# Interface mutations in a minibinder against a QsdR family regulator

The starting design was an 80-residue helical minibinder, modelled with its second helix lying along a QsdR family transcriptional regulator from Actinomycetes.

Target sequence: MHASADEIVPYAAGLIQARVRLDTSEIAASFGISRTTLFRRVGNREKLMGEALWWLAQGSLAHAQTRWDQHYGTVARNEAGRLRYLWILERYGIAIMRNPGFAWLLENDHLTAMRVLTDPKGSVRPRLIAAHLTLLSRDVSEAGLTPLVDLETLAFAVVRLADAIFYSDIMAGNTEQFPKMTLLLQQLVEGVVQTPRQVREAGPA

Starting binder sequence: MPRFYFSDEVYQDLLARRAELEAEGDDESDELEHVEDLIFWHNFSKAIAERSGLGSPAAEMADREYDAYLRERKRRARRR

Structure prediction before any mutation:
């Protein structure tokens, strides 16, 4: 029996969700394949963890996007003026913060999990930055915004700030600051994307 | 049959409860977030089962999570 990464990775994400330590021997047995075959398909334990965590992140982002569309339709702002990207970011953060498997992983395997989540060449951080950039670019274009900095830099900054702020609090079981930190990140984004363009070529008097 | 996160009956109860809480407004926000998390993990577990060809590893945890939610919902109702 030969299972692909497209089958194995979601199963590993389910194990994290269930608070089960990833064990490559047990995963290989579940799919009826050898450990050598598993390694060839998904890599080592850390690579598989990163792919599974990215699968969780994608699911959370997609869910938040679906909920926005159901409430407001395919628009960049709701009736209250809330930017779609920021609404999705908040819901994504809540889903991740309240995921008991993710909190368990950070608490019980934190050095590996942090290395996997923040590796600039890993499975999670580059893809998460790209996802932020995609969502942000769509809204900036549709809402006619004029950002103070390029959106790649903004997406990079938001992801890195979120990593630094939230993972430590999740590991400590201290999520009470999440609403305040979410507000700060949202104000940073709004200050960059909604600041009126200054007239840089306004002449010398 | 592959086990998802919740039974269809439980899932429909969660959807109905979400609609009630959304109509009620802010003072139910903690329960609404809890219900949203349960709905999300149900759909996520369904996606896992469909993609992997195996049952969801989280199915047993789902039963415990729903029971915990029902206990908390009952405590909230008594405090009113």
């Amino acid at each position: 029996m030969h299972a692909s990464a497209d089958e194995i990775v979601p199963y590993a994400a389910g194990l994290i969700q269930a608070r089960v330590r990833l064990d490559t021997s047990e995963i290989a047995a579940s799919f009826g394949i050898s450990r050598t075959t598993l390694f060839r398909r998904v890599g080592n334990r850390e690579k598989l963890m990163g792919e599974a965590l990215w699968w969780l992140a994608q699911g959370s982002l997609a869910h938040a996007q679906t909920r926005w569309d159901q409430h407001y339709g395919t628009v960049a702002r709701n009736e209250a003026g809330r930017l779609r990207y920021l609404w999705i970011l908040e819901r994504y953060g809540i889903a991740i913060m309240r995921n008991p498997g993710f909190a368990w992983l950070l608490e019980n395997d934190h050095l590996t999990a942090m290395r996997v989540l923040t590796d600039p060449k890993g499975s999670v951080r580059p893809r998460l930055i790209a996802a932020h950039l995609t969502l942000l670019s769509r809204d900036v274009s549709e809402a006619g915004l004029t950002p103070l900095v390029d959106l790649e830099t903004l997406a990079f900054a938001v992801v890195r700030l979120a990593d630094a702020i939230f993972y430590s609090d999740i590991m400590a079981g201290n999520t009470e600051q999440f609403p305040k930190m979410t507000l700060l990140l949202q104000q940073l984004v709004e200050g960059v994307v909604q600041t009126p363009r200054q007239v840089r070529e306004a002449g010398p008097a | 049959m592959p086990r998802f996160y919740f039974s269809d009956e439980v899932y429909q109860d969660l959807l109905a409860r979400r609609a009630e809480l959304e109509a009620e407004g802010d003072d139910e926000s903690d329960e609404l977030e809890h219900v949203e998390d349960l709905i999300f993990w149900h759909n996520f577990s369904k996606a896992i089962a469909e993609r992997s060809g195996l049952g969801s590893p989280a199915a047993e945890m789902a039963d415990r999570e729903y029971d915990a939610y029902l206990r908390e919902r009952k405590r909230r109702a008594r405090r009113r």

Along this helix, Phe40, Phe44 and Ile48 covered a target surface running from His63 past Trp55 to Pro10. On one side, binder Glu22 and Glu36 paired with target Arg67; on the other, loop residues Leu54 and Pro57 rested against target Tyr11. All structures and binding effects described here were predicted by computation rather than measured. Each mutant was compared with the parent sequence, meaning the best design up to that point.

## 1. Trp41→His and Phe44→Tyr

Combining Trp41→His and Phe44→Tyr in helix 2 reduced predicted binding. Trp41 had lain against target Gln17 and Asn99, and Phe44 against target Trp55, Leu56 and Gly59. The mutant could not be placed reliably. A hydroxyl may be unwelcome in the nonpolar patch around position 44, but neither mutation was tested alone.

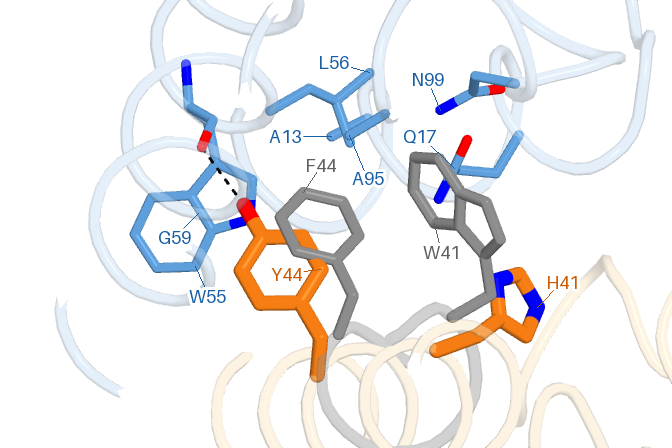
Trp41→His and Phe44→Tyr near target Gln17, Trp55, Leu56 and Asn99, with old side chains in gray, new ones in orange and target residues in blue. Dashes in these pictures mark polar contacts in a single prediction; some don't hold up in repeat predictions, and the text doesn't count them.

## 2. Glu22→Leu

The helix 1 mutant Glu22→Leu ranked lower than the parent sequence. Glu22 had formed a salt bridge with target Arg67, which leucine cannot supply. That loss may have mattered in this background, although the new binding geometry was uncertain.

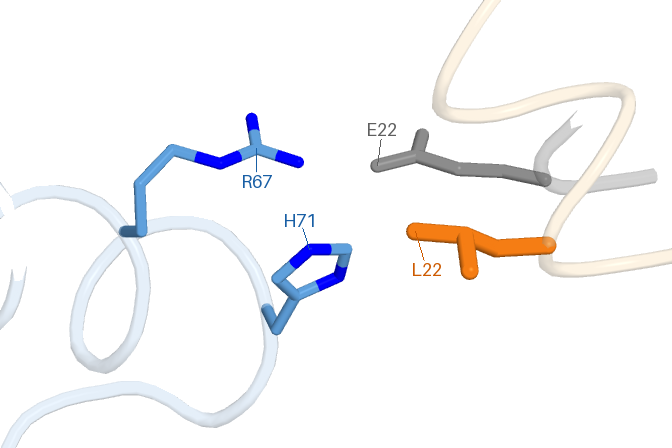
Glu22→Leu, overlaid on the parent's pose, near target Arg67 and His71.

## 3. Ile48→Val

Ile48→Val, in helix 2, left predicted binding essentially unchanged and was not retained. Ile48 had contacted target Pro10 and Trp55. Valine's contacts could not be assigned, but the result suggested that isoleucine's extra carbon contributed little.

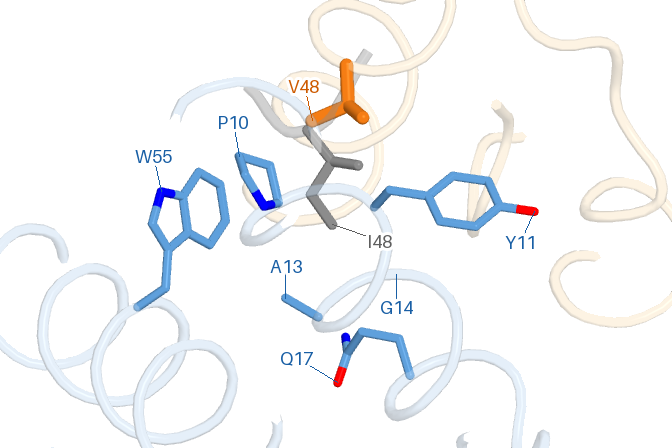
Ile48→Val beside target Pro10 and Trp55.

## 4. Trp41→Arg

With Trp41→Arg in helix 2, the design was expected to be a much stronger binder. Where tryptophan had met target Gln17 and Asn99, arginine lay against target Pro100 and donated a hydrogen bond to the backbone of target Arg98. A long, flexible donor appeared to suit this polar edge better than a rigid ring. The mutant became the parent sequence.

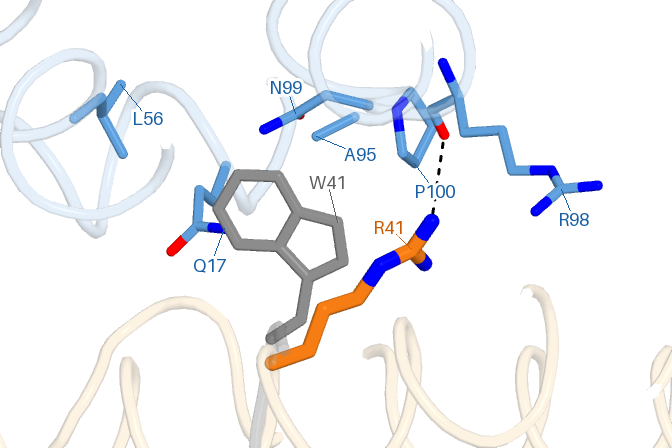
Trp41→Arg among target Gln17, Arg98, Asn99 and Pro100.

## 5. Ile48→His

Ile48→His was predicted to destabilize the complex greatly. No dependable arrangement emerged, but a polar ring plausibly fitted poorly where isoleucine had met the nonpolar rings of target Pro10 and Trp55.

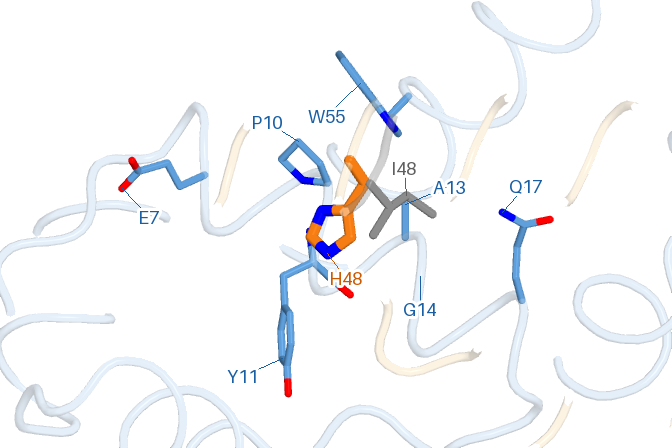
Ile48→His near target Pro10, Tyr11 and Trp55.

## 6. Glu65→Leu

Glu65→Leu, in helix 3, sharply reduced predicted binding. Glu65 had paired with target Arg19 in the starting design, but in the parent sequence it only grazed target Pro100. With the mutant's position unresolved, the contacts did not explain so large a loss.

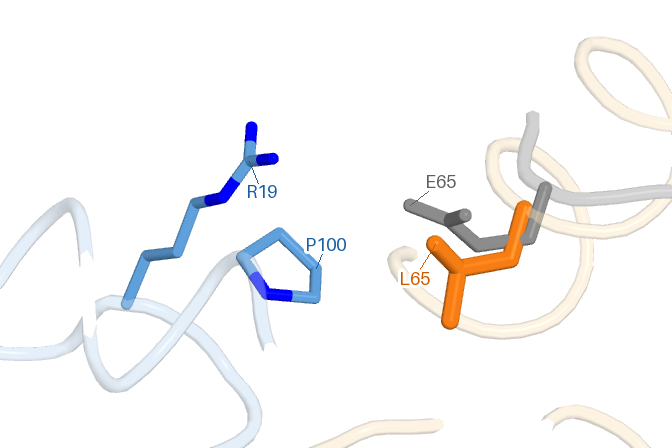
Glu65→Leu with target Arg19 and Pro100.

## 7. Arg18→Ala and Phe40→Val

The mutant carrying Arg18→Ala in helix 1 and Phe40→Val in helix 2 ranked far lower. Arg18 had sat near the like charge of target Arg67, while Phe40 covered target Gly59, Ser60 and His63. Losing that aromatic cover may have outweighed any relief of repulsion, though the model was unreliable and the effects were not separated.

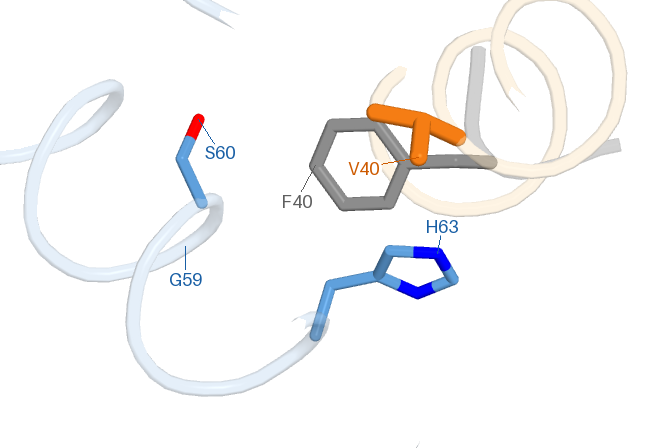
Phe40→Val opposite target Gly59, Ser60 and His63.

## 8. Ser52→Met and Leu54→Val

Ser52→Met in helix 2, together with Leu54→Val in the following loop, was expected to give a much weaker binder. Both original residues had touched target Tyr11, and Leu54 also reached target Met1, Ser30 and Phe31. Methionine might crowd this site, or valine fall short of it; no trustworthy structure distinguished these possibilities.

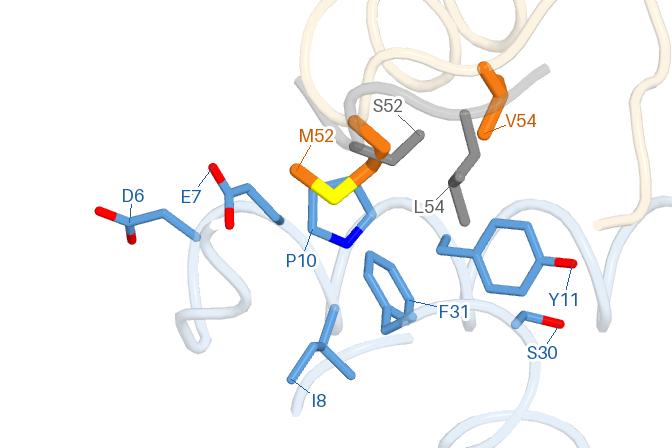
Ser52→Met and Leu54→Val, overlaid on the parent's pose, near target Tyr11, Ser30 and Phe31.

## 9. Pro57→Ala

The loop mutation Pro57→Ala reduced predicted binding. Proline had nestled against target Tyr11, Gly14 and Leu15, whereas alanine merely brushed target Ala18 and Val20. Elsewhere, binder Arg41 lost its hydrogen bond to target Arg98, and binder Ile48 left target Trp55. New contacts, including binder Phe4 on target Gly14, evidently did not compensate. Proline's rigidity may have helped seat the binder.

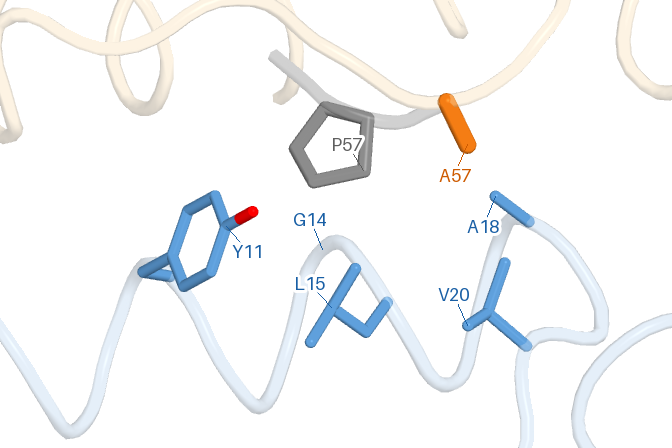
Pro57→Ala near target Tyr11, Gly14, Leu15, Ala18 and Val20.

## 10. Arg51→Trp and Ala58→Tyr

Arg51→Trp in helix 2 and Ala58→Tyr in helix 3 were together predicted to destabilize the complex severely. Arg51 had leaned on target Pro10, and Ala58 on target Gln17. Either aromatic ring might have been too bulky, but their placement remained uncertain.

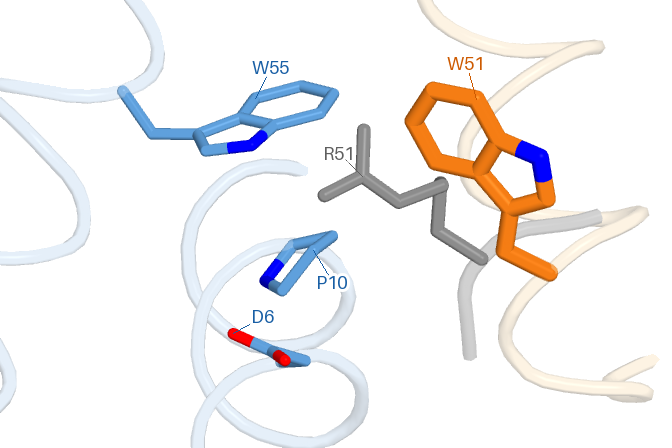
Arg51→Trp, overlaid on the parent's pose, near target Asp6, Pro10 and Trp55.

## 11. Arg51→Val and Ala58→Lys

At the same positions, Arg51→Val with Ala58→Lys ranked far lower. Whether the contacts with target Pro10 and Gln17 survived could not be determined. Valine lacks arginine's reach and charge, and lysine needs more room than alanine, so either could have been responsible.

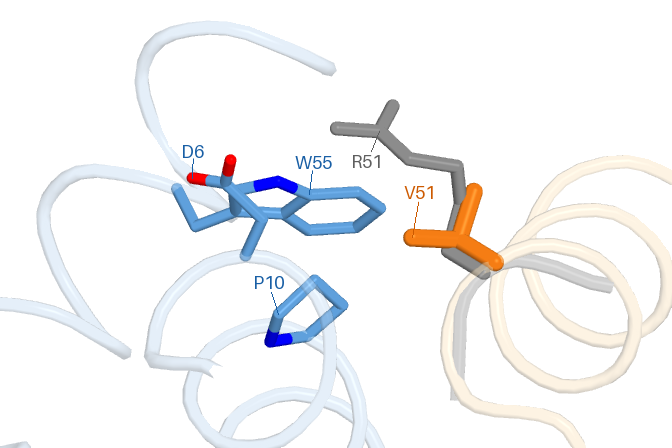
Arg51→Val beside target Asp6, Pro10 and Trp55.

## 12. Leu54→Asp

After Leu54→Asp, predicted binding was greatly reduced. Leucine had occupied the largely nonpolar patch of target Met1, Tyr11, Ser30 and Phe31. Although no convincing complex was obtained, burying a short carboxylate there would probably sacrifice both packing and hydration.

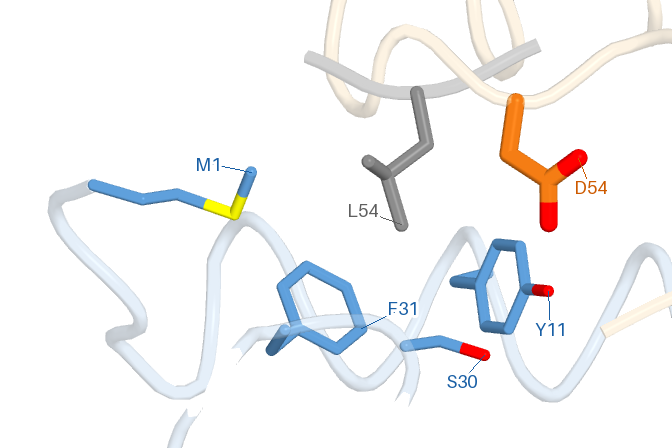
Leu54→Asp, overlaid on the parent's pose, among target Met1, Tyr11, Ser30 and Phe31.

## 13. Arg41→Tyr and Ile48→Tyr

The double mutant Arg41→Tyr and Ile48→Tyr was expected to be a far weaker binder. It removed the arginine that bonded to the backbone of target Arg98 and introduced a large ring at the position facing target Pro10 and Trp55. Both were plausible costs, but the mutant's own contacts were unclear.

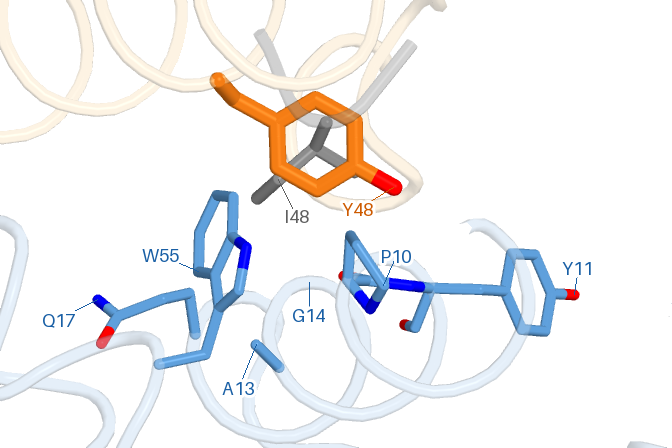
Ile48→Tyr near target Pro10, Gln17 and Trp55.

## 14. Arg51→Tyr

On its own, Arg51→Tyr ranked far below the parent sequence. Arginine had rested on target Pro10 and, in the starting design, paired with target Asp6. Tyrosine could not be located with confidence. As with the earlier replacements here, the outcome was consistent with a preference for a flexible, positive side chain.

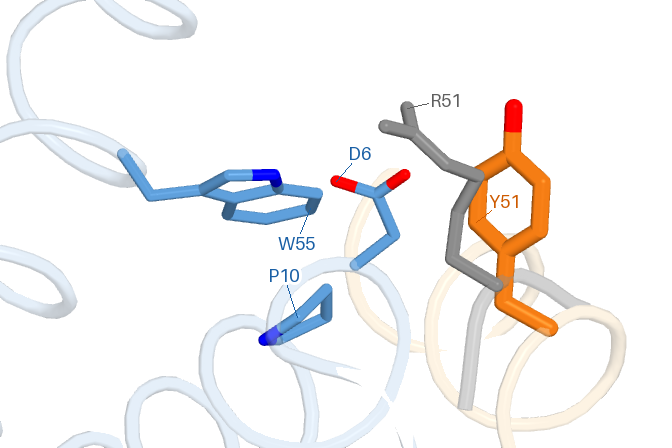
Arg51→Tyr with target Asp6, Pro10 and Trp55.

## 15. Glu22→Leu and Ile48→Ala

Pairing Glu22→Leu with Ile48→Ala greatly improved predicted binding, and both were carried forward. Position 22 exchanged its salt bridge to target Arg67 for a glancing contact with target His71. Ala48 kept target Trp55 but no longer reached target Pro10. Binder Phe40 gained target Leu56, binder Arg41 traded its backbone hydrogen bond for contact with target Gln17, and binder Pro57 shifted from target Tyr11 and Gly14 to Ala18.

A smaller residue at 48 may have let helix 2 settle differently. Glu22→Leu alone had ranked lower, but in an earlier parent sequence, and Ile48→Ala was never isolated, so the gain could be assigned only to the pair.

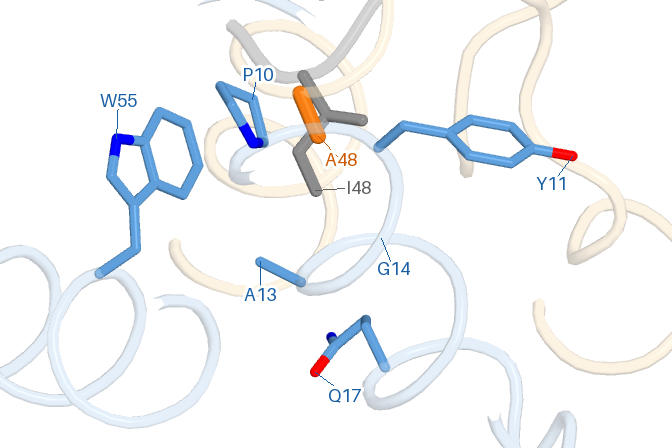
Ile48→Ala facing target Pro10 and Trp55.

## 16. Asp27→Pro

Asp27→Pro, in the loop before helix 2, was predicted to stabilize the complex and entered the parent sequence. Aspartate had hydrogen-bonded to target His71 and Tyr72; proline lay against both rings, and its backbone hydrogen-bonded to target Arg67. Binder Glu28 gained a salt bridge with target Arg82 and a hydrogen bond to target Trp87, while binder Pro57 and Ala58 lost touch with target Ala18. Proline may have stiffened the loop in a shape that presented its acidic neighbour to the target.

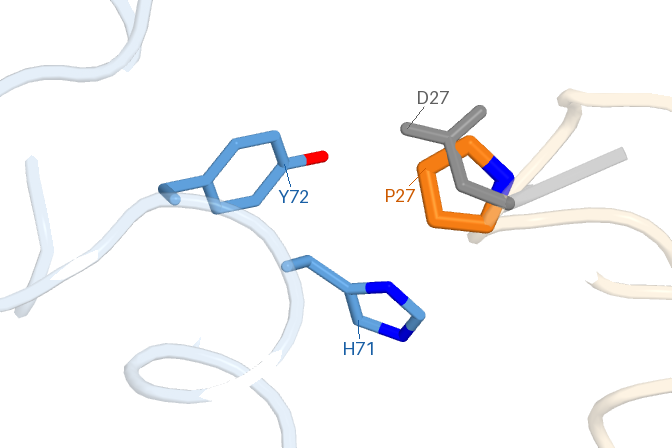
Asp27→Pro beside target His71 and Tyr72.

## 17. Arg51→Ala and Leu54→Asp

Arg51→Ala combined with Leu54→Asp ranked far lower. Ala51 retained target Pro10 but lost arginine's contact with target Trp55. Asp54 only skimmed target Tyr11, giving up target Met1, Ser30 and Phe31, and binder Pro27 lost its backbone hydrogen bond. This agreed with the result for Leu54→Asp alone, although alanine's share was unknown.

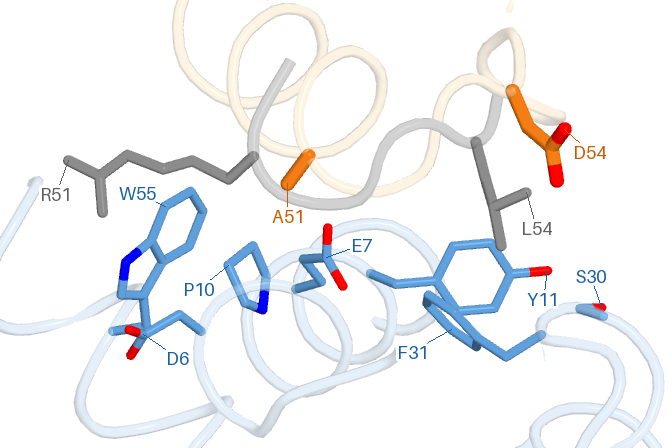
Arg51→Ala and Leu54→Asp near target Pro10, Tyr11, Phe31 and Trp55.

## The final design and what the predictions favored

Mutant 16 was the best design overall. Carrying Glu22→Leu, Asp27→Pro, Trp41→Arg and Ile48→Ala, it ranked far above the starting design, and its interface was modelled with confidence.

Final binder sequence: MPRFYFSDEVYQDLLARRAELLAEGDPESDELEHVEDLIFRHNFSKAAAERSGLGSPAAEMADREYDAYLRERKRRARRR

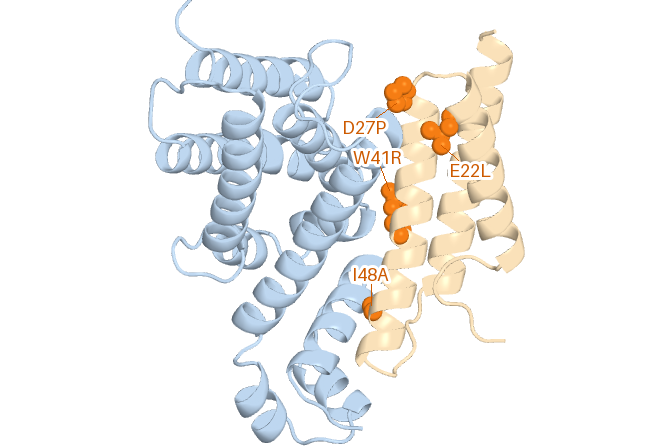
The final complex, with the target in pale blue, the binder in pale orange and side chains that differ from the start as orange spheres.

The predictions favored a second helix with phenylalanines at 40 and 44 covering the target around Trp55, Leu56 and Gly59, and a small nonpolar residue at 48, best seen as alanine accompanied by Leu22. Arginine was preferred at 41, which again bonded to the backbone of target Arg98 in the final model, and at 51, against target Pro10 and Trp55. Leu54 held one flank at target Tyr11 and Phe31. On the other, Pro27 met target His71 and Tyr72, while binder Glu28, Asp30, Glu33 and Glu36 complemented the basic patch of target Arg67, Arg82, Arg91 and Arg98.

The predictions disfavored a bulky or polar ring at binder position 48, a carboxylate at 54 and every mutant that replaced Arg51. They also supported keeping Pro57 and Glu65, even though neither featured among the final contacts.